Designing a minibinder against a DUF86 domain-containing protein

The binder covers a mostly helical surface on a DUF86 domain-containing protein from Chloroflexota. A helix bearing charged and aromatic side chains leads into a loop and a further helix, where acidic and hydrophobic residues mingle. None of these binders has been made or tested, so all structures and binding effects are computed predictions.

Target sequence: MSKKSPADYLRDLLQELDDIATFTSEGKPGFFTDAKTRKAVIRSYEVIGEIAKRLPDNLRNANPQVDWRKLIGFRDFLAHHYEEVILEFIWDAVDDLPALRATITKMLDDLVVGE

Starting binder, 93 residues: LPEEDRRAYLAFRARIAAIFEKYEPYMTESQKNVGYIASLYPTEMIEKGIPPTLKIAVEGSDAGEVPAGEILERLKRGLAEMEREIAEARARQ

Folding the sequences together gives this model.
């Protein structure tokens, strides 16, 4: 049984970010009115938080511009049923994702090139 | 932002900080993460303004709208419940 490498986790993270971009392509009104879209976005955030937890400490520590605690904590916050309270908070996190994607892409490039 | 509303959000954030100061060694990592995320909420409301209603997810349907003050009260109740759980864990040690 293979274990995922850090590079594999970063590729999975990028896939989840691209999925969220697709799910939210119709904008904020579509997010707020379509329960399937909301469930898909929330699931992707849960996967992203799990990946962030599994990344090696040195990778997270080398990229302090990413709020890793927010990504990890968002998973735990959503799992405690708080998502019913703050759809606006979930939507506002979507605005931050392009910067996160750029950082994850650079992290992956650095990891692959450094080999 | 009305002064009364701003004070309520600041008080909520201060309450979370007080829980961490008193109980951090007894909190699970999940409880710490929930507290951290909950503390970001008042900052966003102060910076962006407080809308009169906020949308929430409702079981199996489109989001419902609730007054912003009710959202804060739901967060306060959840925080109080979490604090009781932490205090009980501390007492068992």

Each variant makes one edit to the binder and is compared with the working design, the best sequence up to that point.

1. Y36D, in the binder's second helix, is expected to reduce affinity. Tyr36 lies against the target's Arg69 and Lys70 and hydrogen-bonds to its Asp67. The variant cannot be placed reliably, so its contacts are unknown, but losing the ring and bringing an acid toward Asp67 are plausible costs.

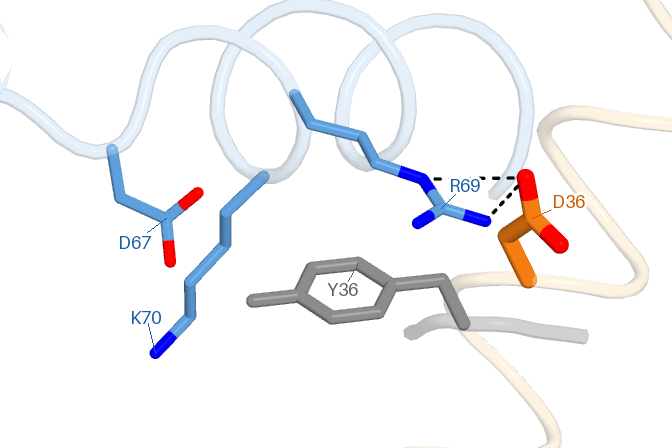
Y36D near the target's Asp67, Arg69 and Lys70, with the old side chain gray, the new one orange and target residues blue. In every panel, a dashed line is a polar contact in that particular model; the text counts only contacts that most of the models share.

2. E44F, further along that helix, is expected to enhance affinity greatly. Glu44 sits near the target's Asp92, a like charge, whereas phenylalanine rests against the target's Glu88, Phe89 and Asp92. The binder shifts, and its Tyr41 gains hydrogen bonds to the target backbone at Glu84 and Ile86, although its Leu54 and Lys55 lose contacts. Exchanging repulsion for nonpolar packing probably drives the gain. E44F enters the working design.

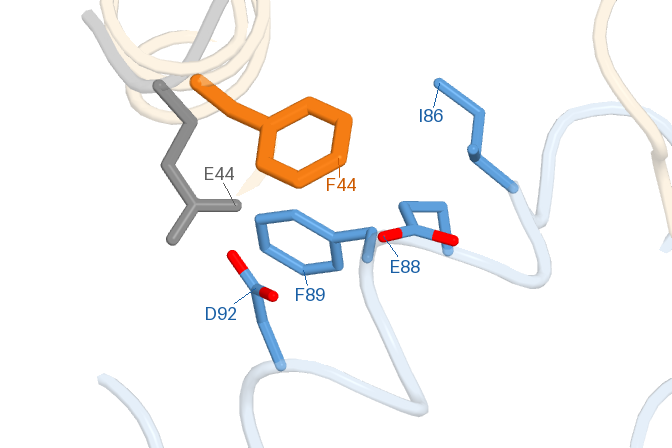
E44F beside the target's Ile86, Glu88, Phe89 and Asp92.

3. With M82L, in the third helix, predicted binding is much weaker. Neither side chain touches the target consistently. The binder's Tyr41 loses its hydrogen bonds to the target backbone while its Leu54 and Lys55 gain contacts, so the effect appears indirect, perhaps through altered packing within the binder.

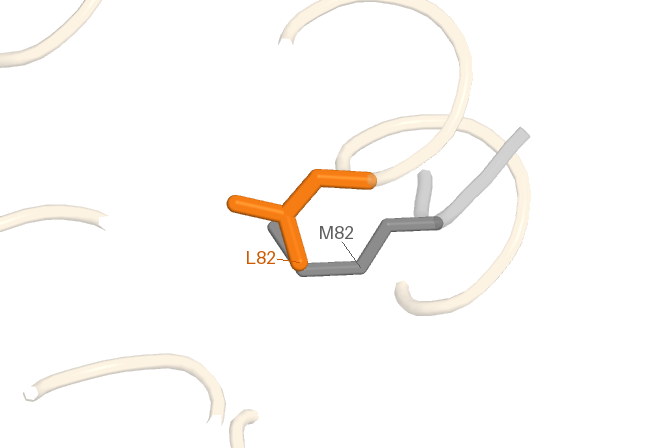
M82L, with no target residue close enough to draw.

4. V34A, in the second helix, is expected to hurt considerably. Val34 fits against the target's Asp76, Phe77 and His81, while alanine meets only its His80. The binder moves, and its Tyr41 again loses its hydrogen bonds. Valine's branched side chain may be what seats this helix.

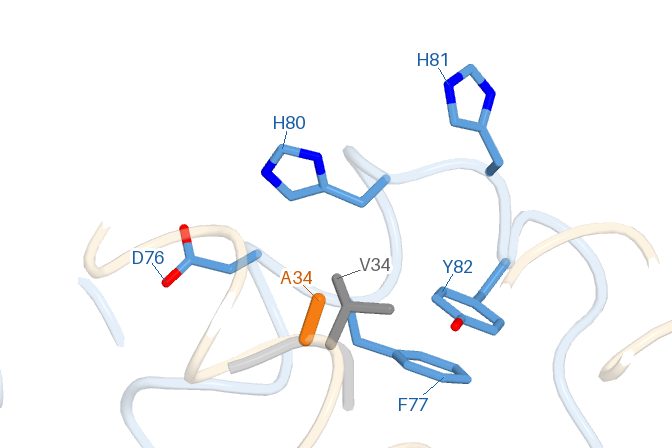
V34A among the target's Asp76, Phe77, His80 and His81.

5. Predicted affinity decreases sharply with Y41T, also in the second helix. Tyr41 presses against the target's Phe77, Ile86 and Phe89 while bonding to the backbone of its Glu84 and Ile86. Threonine only grazes Ile86 and Phe89, and the pose changes. It has a hydroxyl too, but apparently lacks the reach for either job.

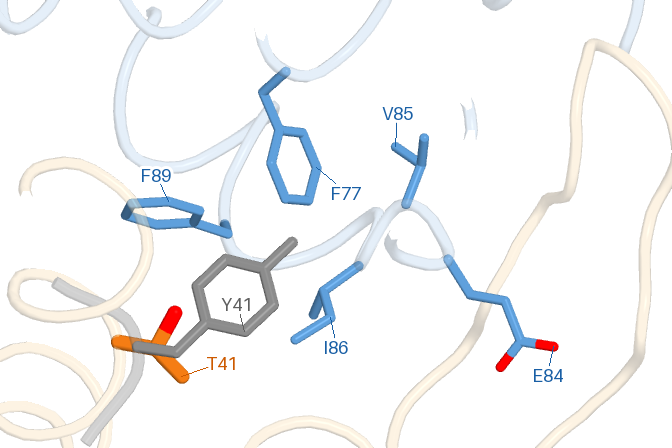
Y41T with the target's Phe77, Glu84, Ile86 and Phe89.

6. Y36F leaves predicted binding about the same, and the working design keeps tyrosine. Phenylalanine preserves the packing against the target's Arg69 and Lys70 but cannot hydrogen-bond to its Asp67. Taken with Y36D, this suggests that the ring matters more than the hydroxyl.

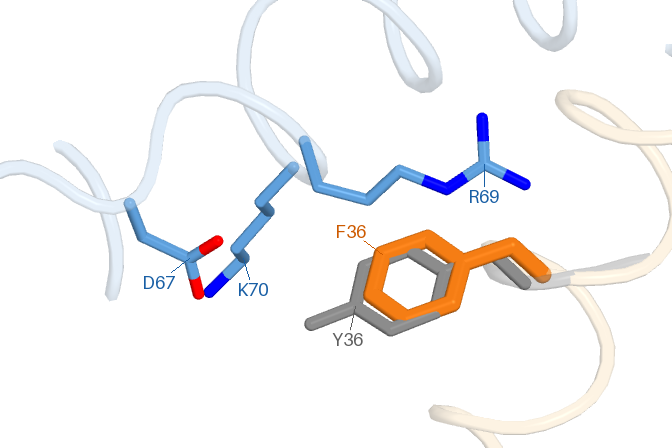
Y36F beside the target's Asp67, Arg69 and Lys70.

7. The variant with the loop edit I50V is expected to be a much weaker binder. Neither residue makes lasting contact with the target, yet the pose shifts, and the binder's Tyr41 loses the target's Phe77 and its bond to the target's Glu84. The contacts do not explain why removing one carbon does so much.

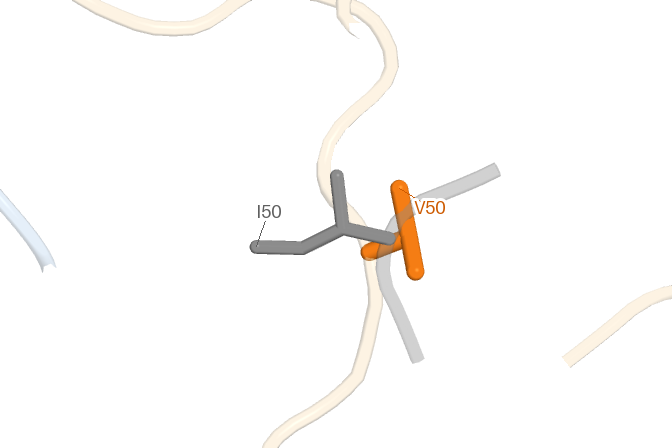
I50V, with no target residue near enough to show.

8. N33E, in the second helix, is expected to reduce affinity markedly. Asn33 sits against the target's Gly73 and Asp76 and hydrogen-bonds to the latter. Glutamate replaces that neutral donor with a negative charge near Asp76, and the resulting repulsion is a likely reason the binder shifts.

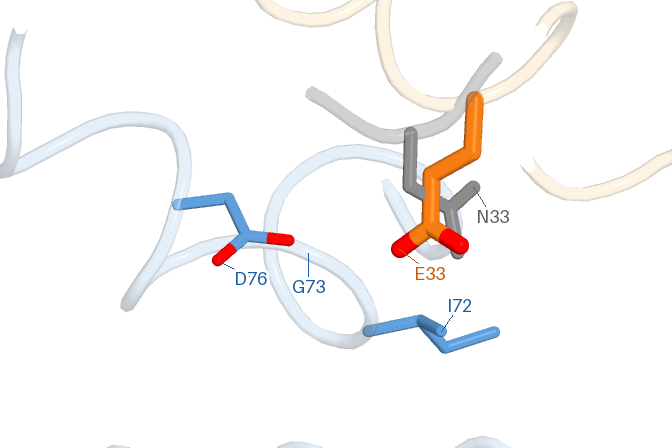
N33E near the target's Ile72, Gly73 and Asp76.

9. With E59M, in a binder loop, predicted affinity increases. Glu59 forms a salt bridge with the target's Arg38 and a hydrogen bond with its Tyr82, but also lies against its nonpolar Ile42 and Val85. Methionine gives up those polar links while touching all these residues, keeps a backbone hydrogen bond to Val85, and reaches the target's Leu87 and Ile90. Filling this largely hydrophobic pocket seems worth more than the salt bridge. E59M is carried forward.

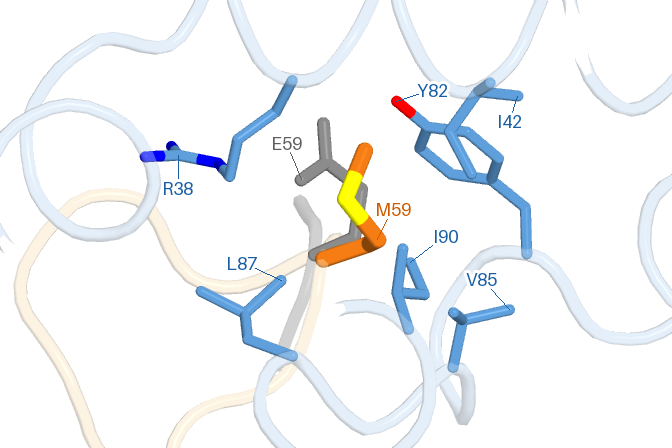
E59M among the target's Arg38, Ile42, Tyr82, Val85, Leu87 and Ile90.

10. V34A, now on the design containing Met59, again makes predicted binding much weaker. Alanine trades valine's contacts with the target's Asp76 and Phe77 for one with its His80. The binder's Ser30 gains a hydrogen bond to that histidine, but this apparently cannot replace the missing bulk.

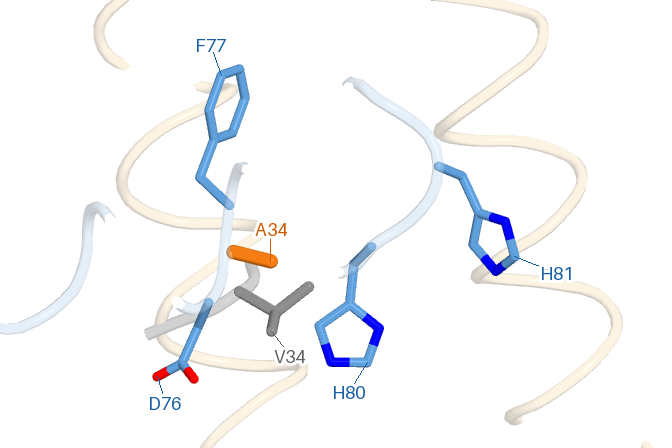
V34A beside the target's Asp76, Phe77, His80 and His81.

11. V58W, in the loop next to the binder's Met59, is expected to hurt. Val58 nestles against the target's Val85 and Ile86, whereas tryptophan lies on its Glu83, and Met59 loses touch with the target's Ile90. The large ring probably cannot fit where valine sits.

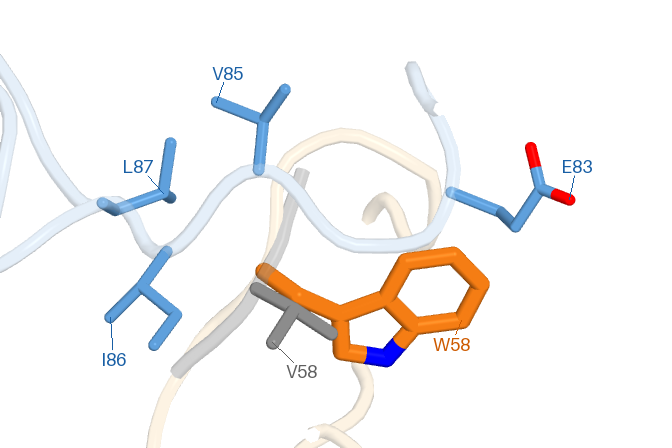
V58W with the target's Glu83, Val85, Ile86 and Leu87.

12. With V58M, at the same position, predicted affinity decreases steeply. Methionine gives up the target's Val85 and Ile86 and merely brushes its Glu83 and Glu84. The binder repositions, and its Tyr41 loses its hydrogen bonds. Both replacements are hydrophobic, so valine's compact shape seems to be what counts.

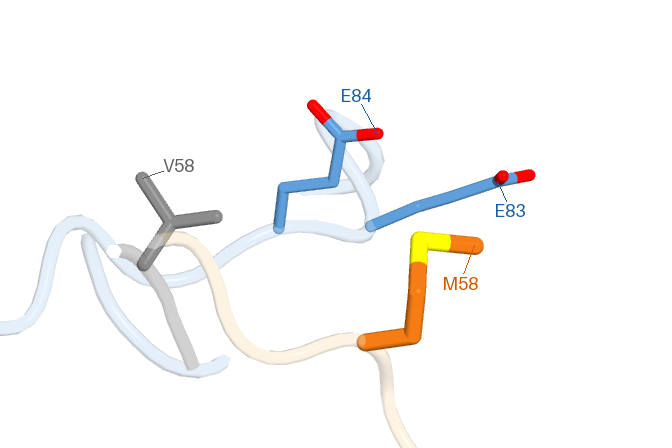
V58M near the target's Glu83 and Glu84, with the old binder laid onto the new pose.

13. A57P, in the binder's strand, is expected to enhance affinity. Like alanine, proline touches the target's Phe32 and Leu87 and shares a backbone hydrogen bond with Leu87, presumably through its carbonyl, since proline has no amide hydrogen. Elsewhere, the binder's Phe44 gains contact with the target's Ile86. The local contacts do not explain the improvement, but proline may stiffen the backbone in its bound shape. A57P joins the working design.

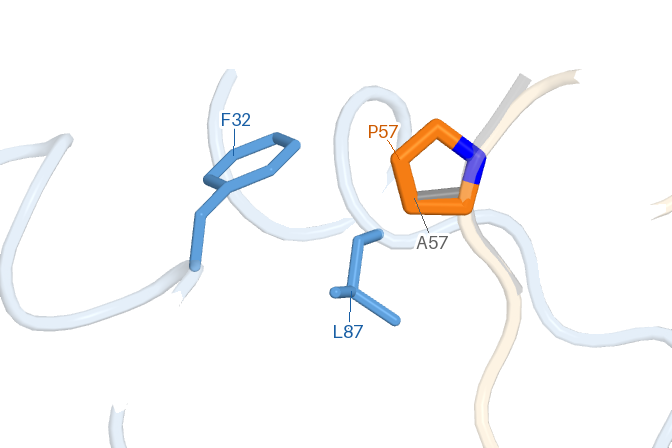
A57P beside the target's Phe32 and Leu87.

14. Predicted affinity is essentially unchanged by N33H, so asparagine stays. Histidine retains the contacts with the target's Gly73 and Asp76, including the hydrogen bond to Asp76, and also touches its Ile72. Set against N33E, this suggests that partnering the aspartate matters more than extra surface.

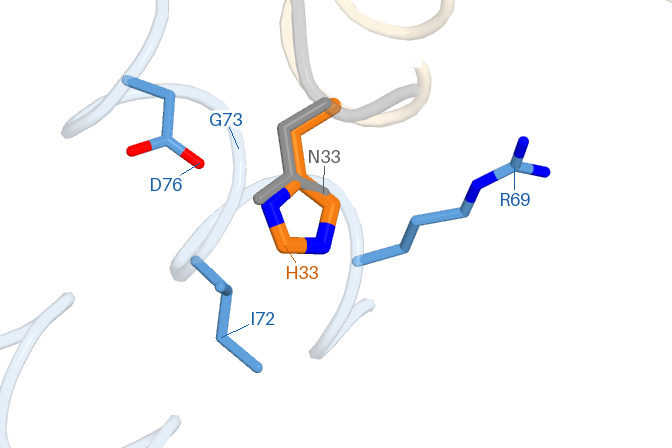
N33H with the target's Arg69, Ile72, Gly73 and Asp76.

15. The M59D variant is expected to be a far weaker binder. Where methionine fills the target pocket around Ile42, Val85, Leu87 and Ile90, aspartate only skims the target's Tyr82 and loses the backbone bond to Val85. A short, charged side chain is probably too costly to bury here.

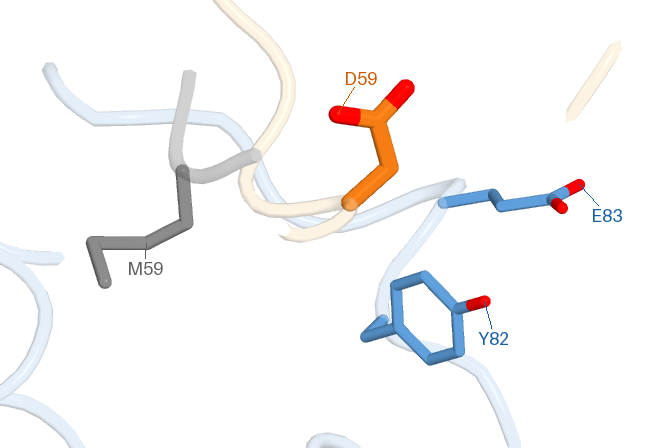
M59D near the target's Tyr82 and Glu83, with the old binder laid onto the new pose.

16. I37R, in the second helix, is expected to hurt greatly. Ile37 covers the target's Lys70, Gly73, Phe74 and Phe77. Arginine leaves Lys70 and Phe74 for the target's Asp76 and His80, without forming a salt bridge. Its long, charged side chain seems poorly matched to this nonpolar patch.

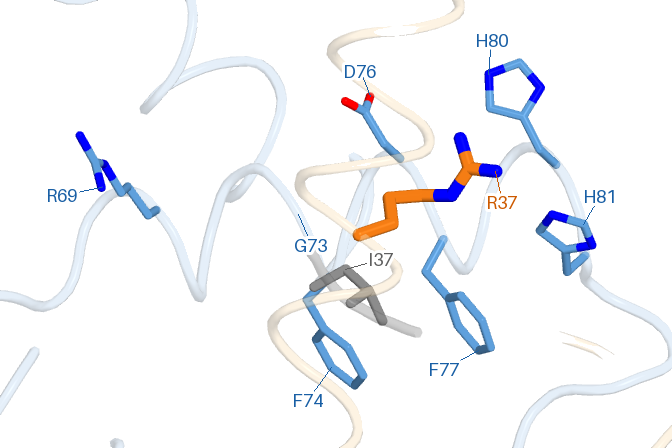
I37R among the target's Gly73, Phe74, Asp76, Phe77 and His80.

17. With I37F, predicted binding is also much weaker. Phenylalanine keeps all of isoleucine's partners and adds the target's Phe89. However, the binder's Tyr41 loses its bond to the target's Ile86, and the binder's Lys48 loses a salt bridge with the target's Glu88. The ring may crowd the interface, gaining contact at its neighbors' expense.

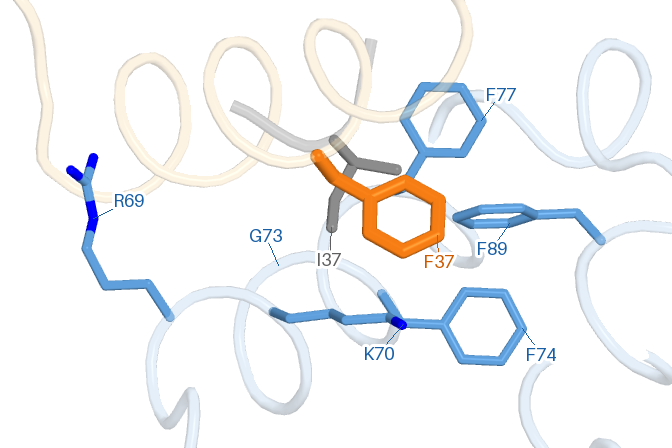
I37F with the target's Lys70, Gly73, Phe74, Phe77 and Phe89.

18. M59V is expected to reduce affinity. Valine retains the target's Ile42, Val85 and Leu87, along with the backbone bond, but no longer reaches its Arg38, Tyr82 or Ile90. This loop position appears to need length as well as nonpolar character.

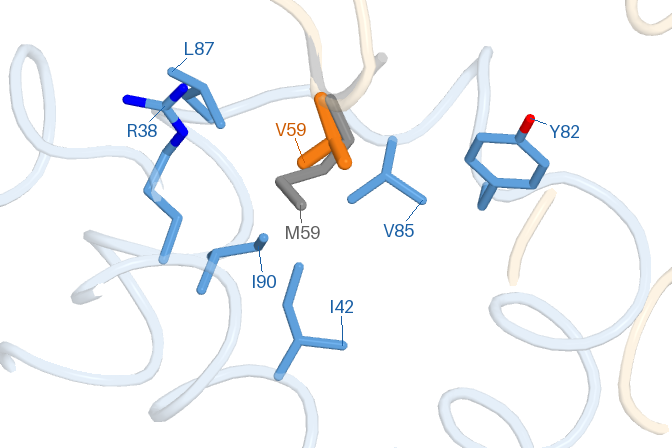
M59V among the target's Arg38, Ile42, Tyr82, Val85, Leu87 and Ile90.

The best design overall combines E44F, A57P and E59M. It is expected to be a much stronger binder than the starting design, and its interface is modelled with confidence.

Final binder: LPEEDRRAYLAFRARIAAIFEKYEPYMTESQKNVGYIASLYPTFMIEKGIPPTLKIPVMGSDAGEVPAGEILERLKRGLAEMEREIAEARARQ

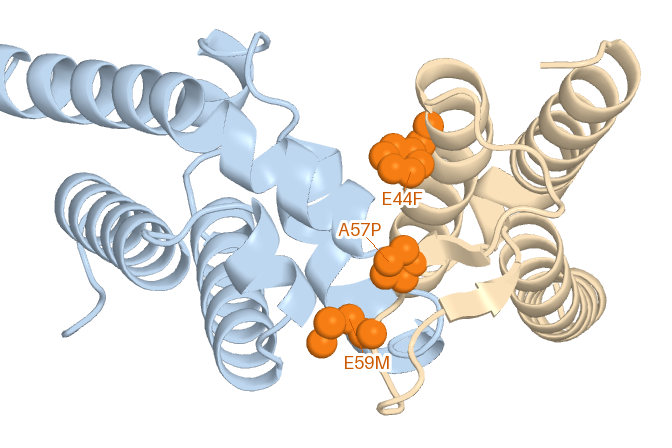
The whole final complex, with the target pale blue, the binder pale orange and side chains that differ from the start as orange spheres.

Against this target, the predictions favor a binder that grips with both its second helix and its strand and adjoining loop. On the helix, they favor branched side chains at Val34 and Ile37, both against the target's Phe77, and a tyrosine at 41 that can pack and bond to the target backbone at once. Binder position 33 suits a hydrogen-bond donor, asparagine or histidine, for the target's Asp76. Position 36 suits an aromatic ring, and position 44 a phenylalanine beside the target's Phe89. In the binder's strand and loop, the preferences are proline at 57, compact valine at 58 and long, nonpolar methionine at 59.

The predictions disfavor acids at binder positions 33, 36, 44 and 59, smaller side chains at 34, 41 and 59, and larger ones at 37 and 58. They also favor leaving the binder's Ile50 and Met82 in place, since even conservative edits there are modelled to disturb the interface from a distance.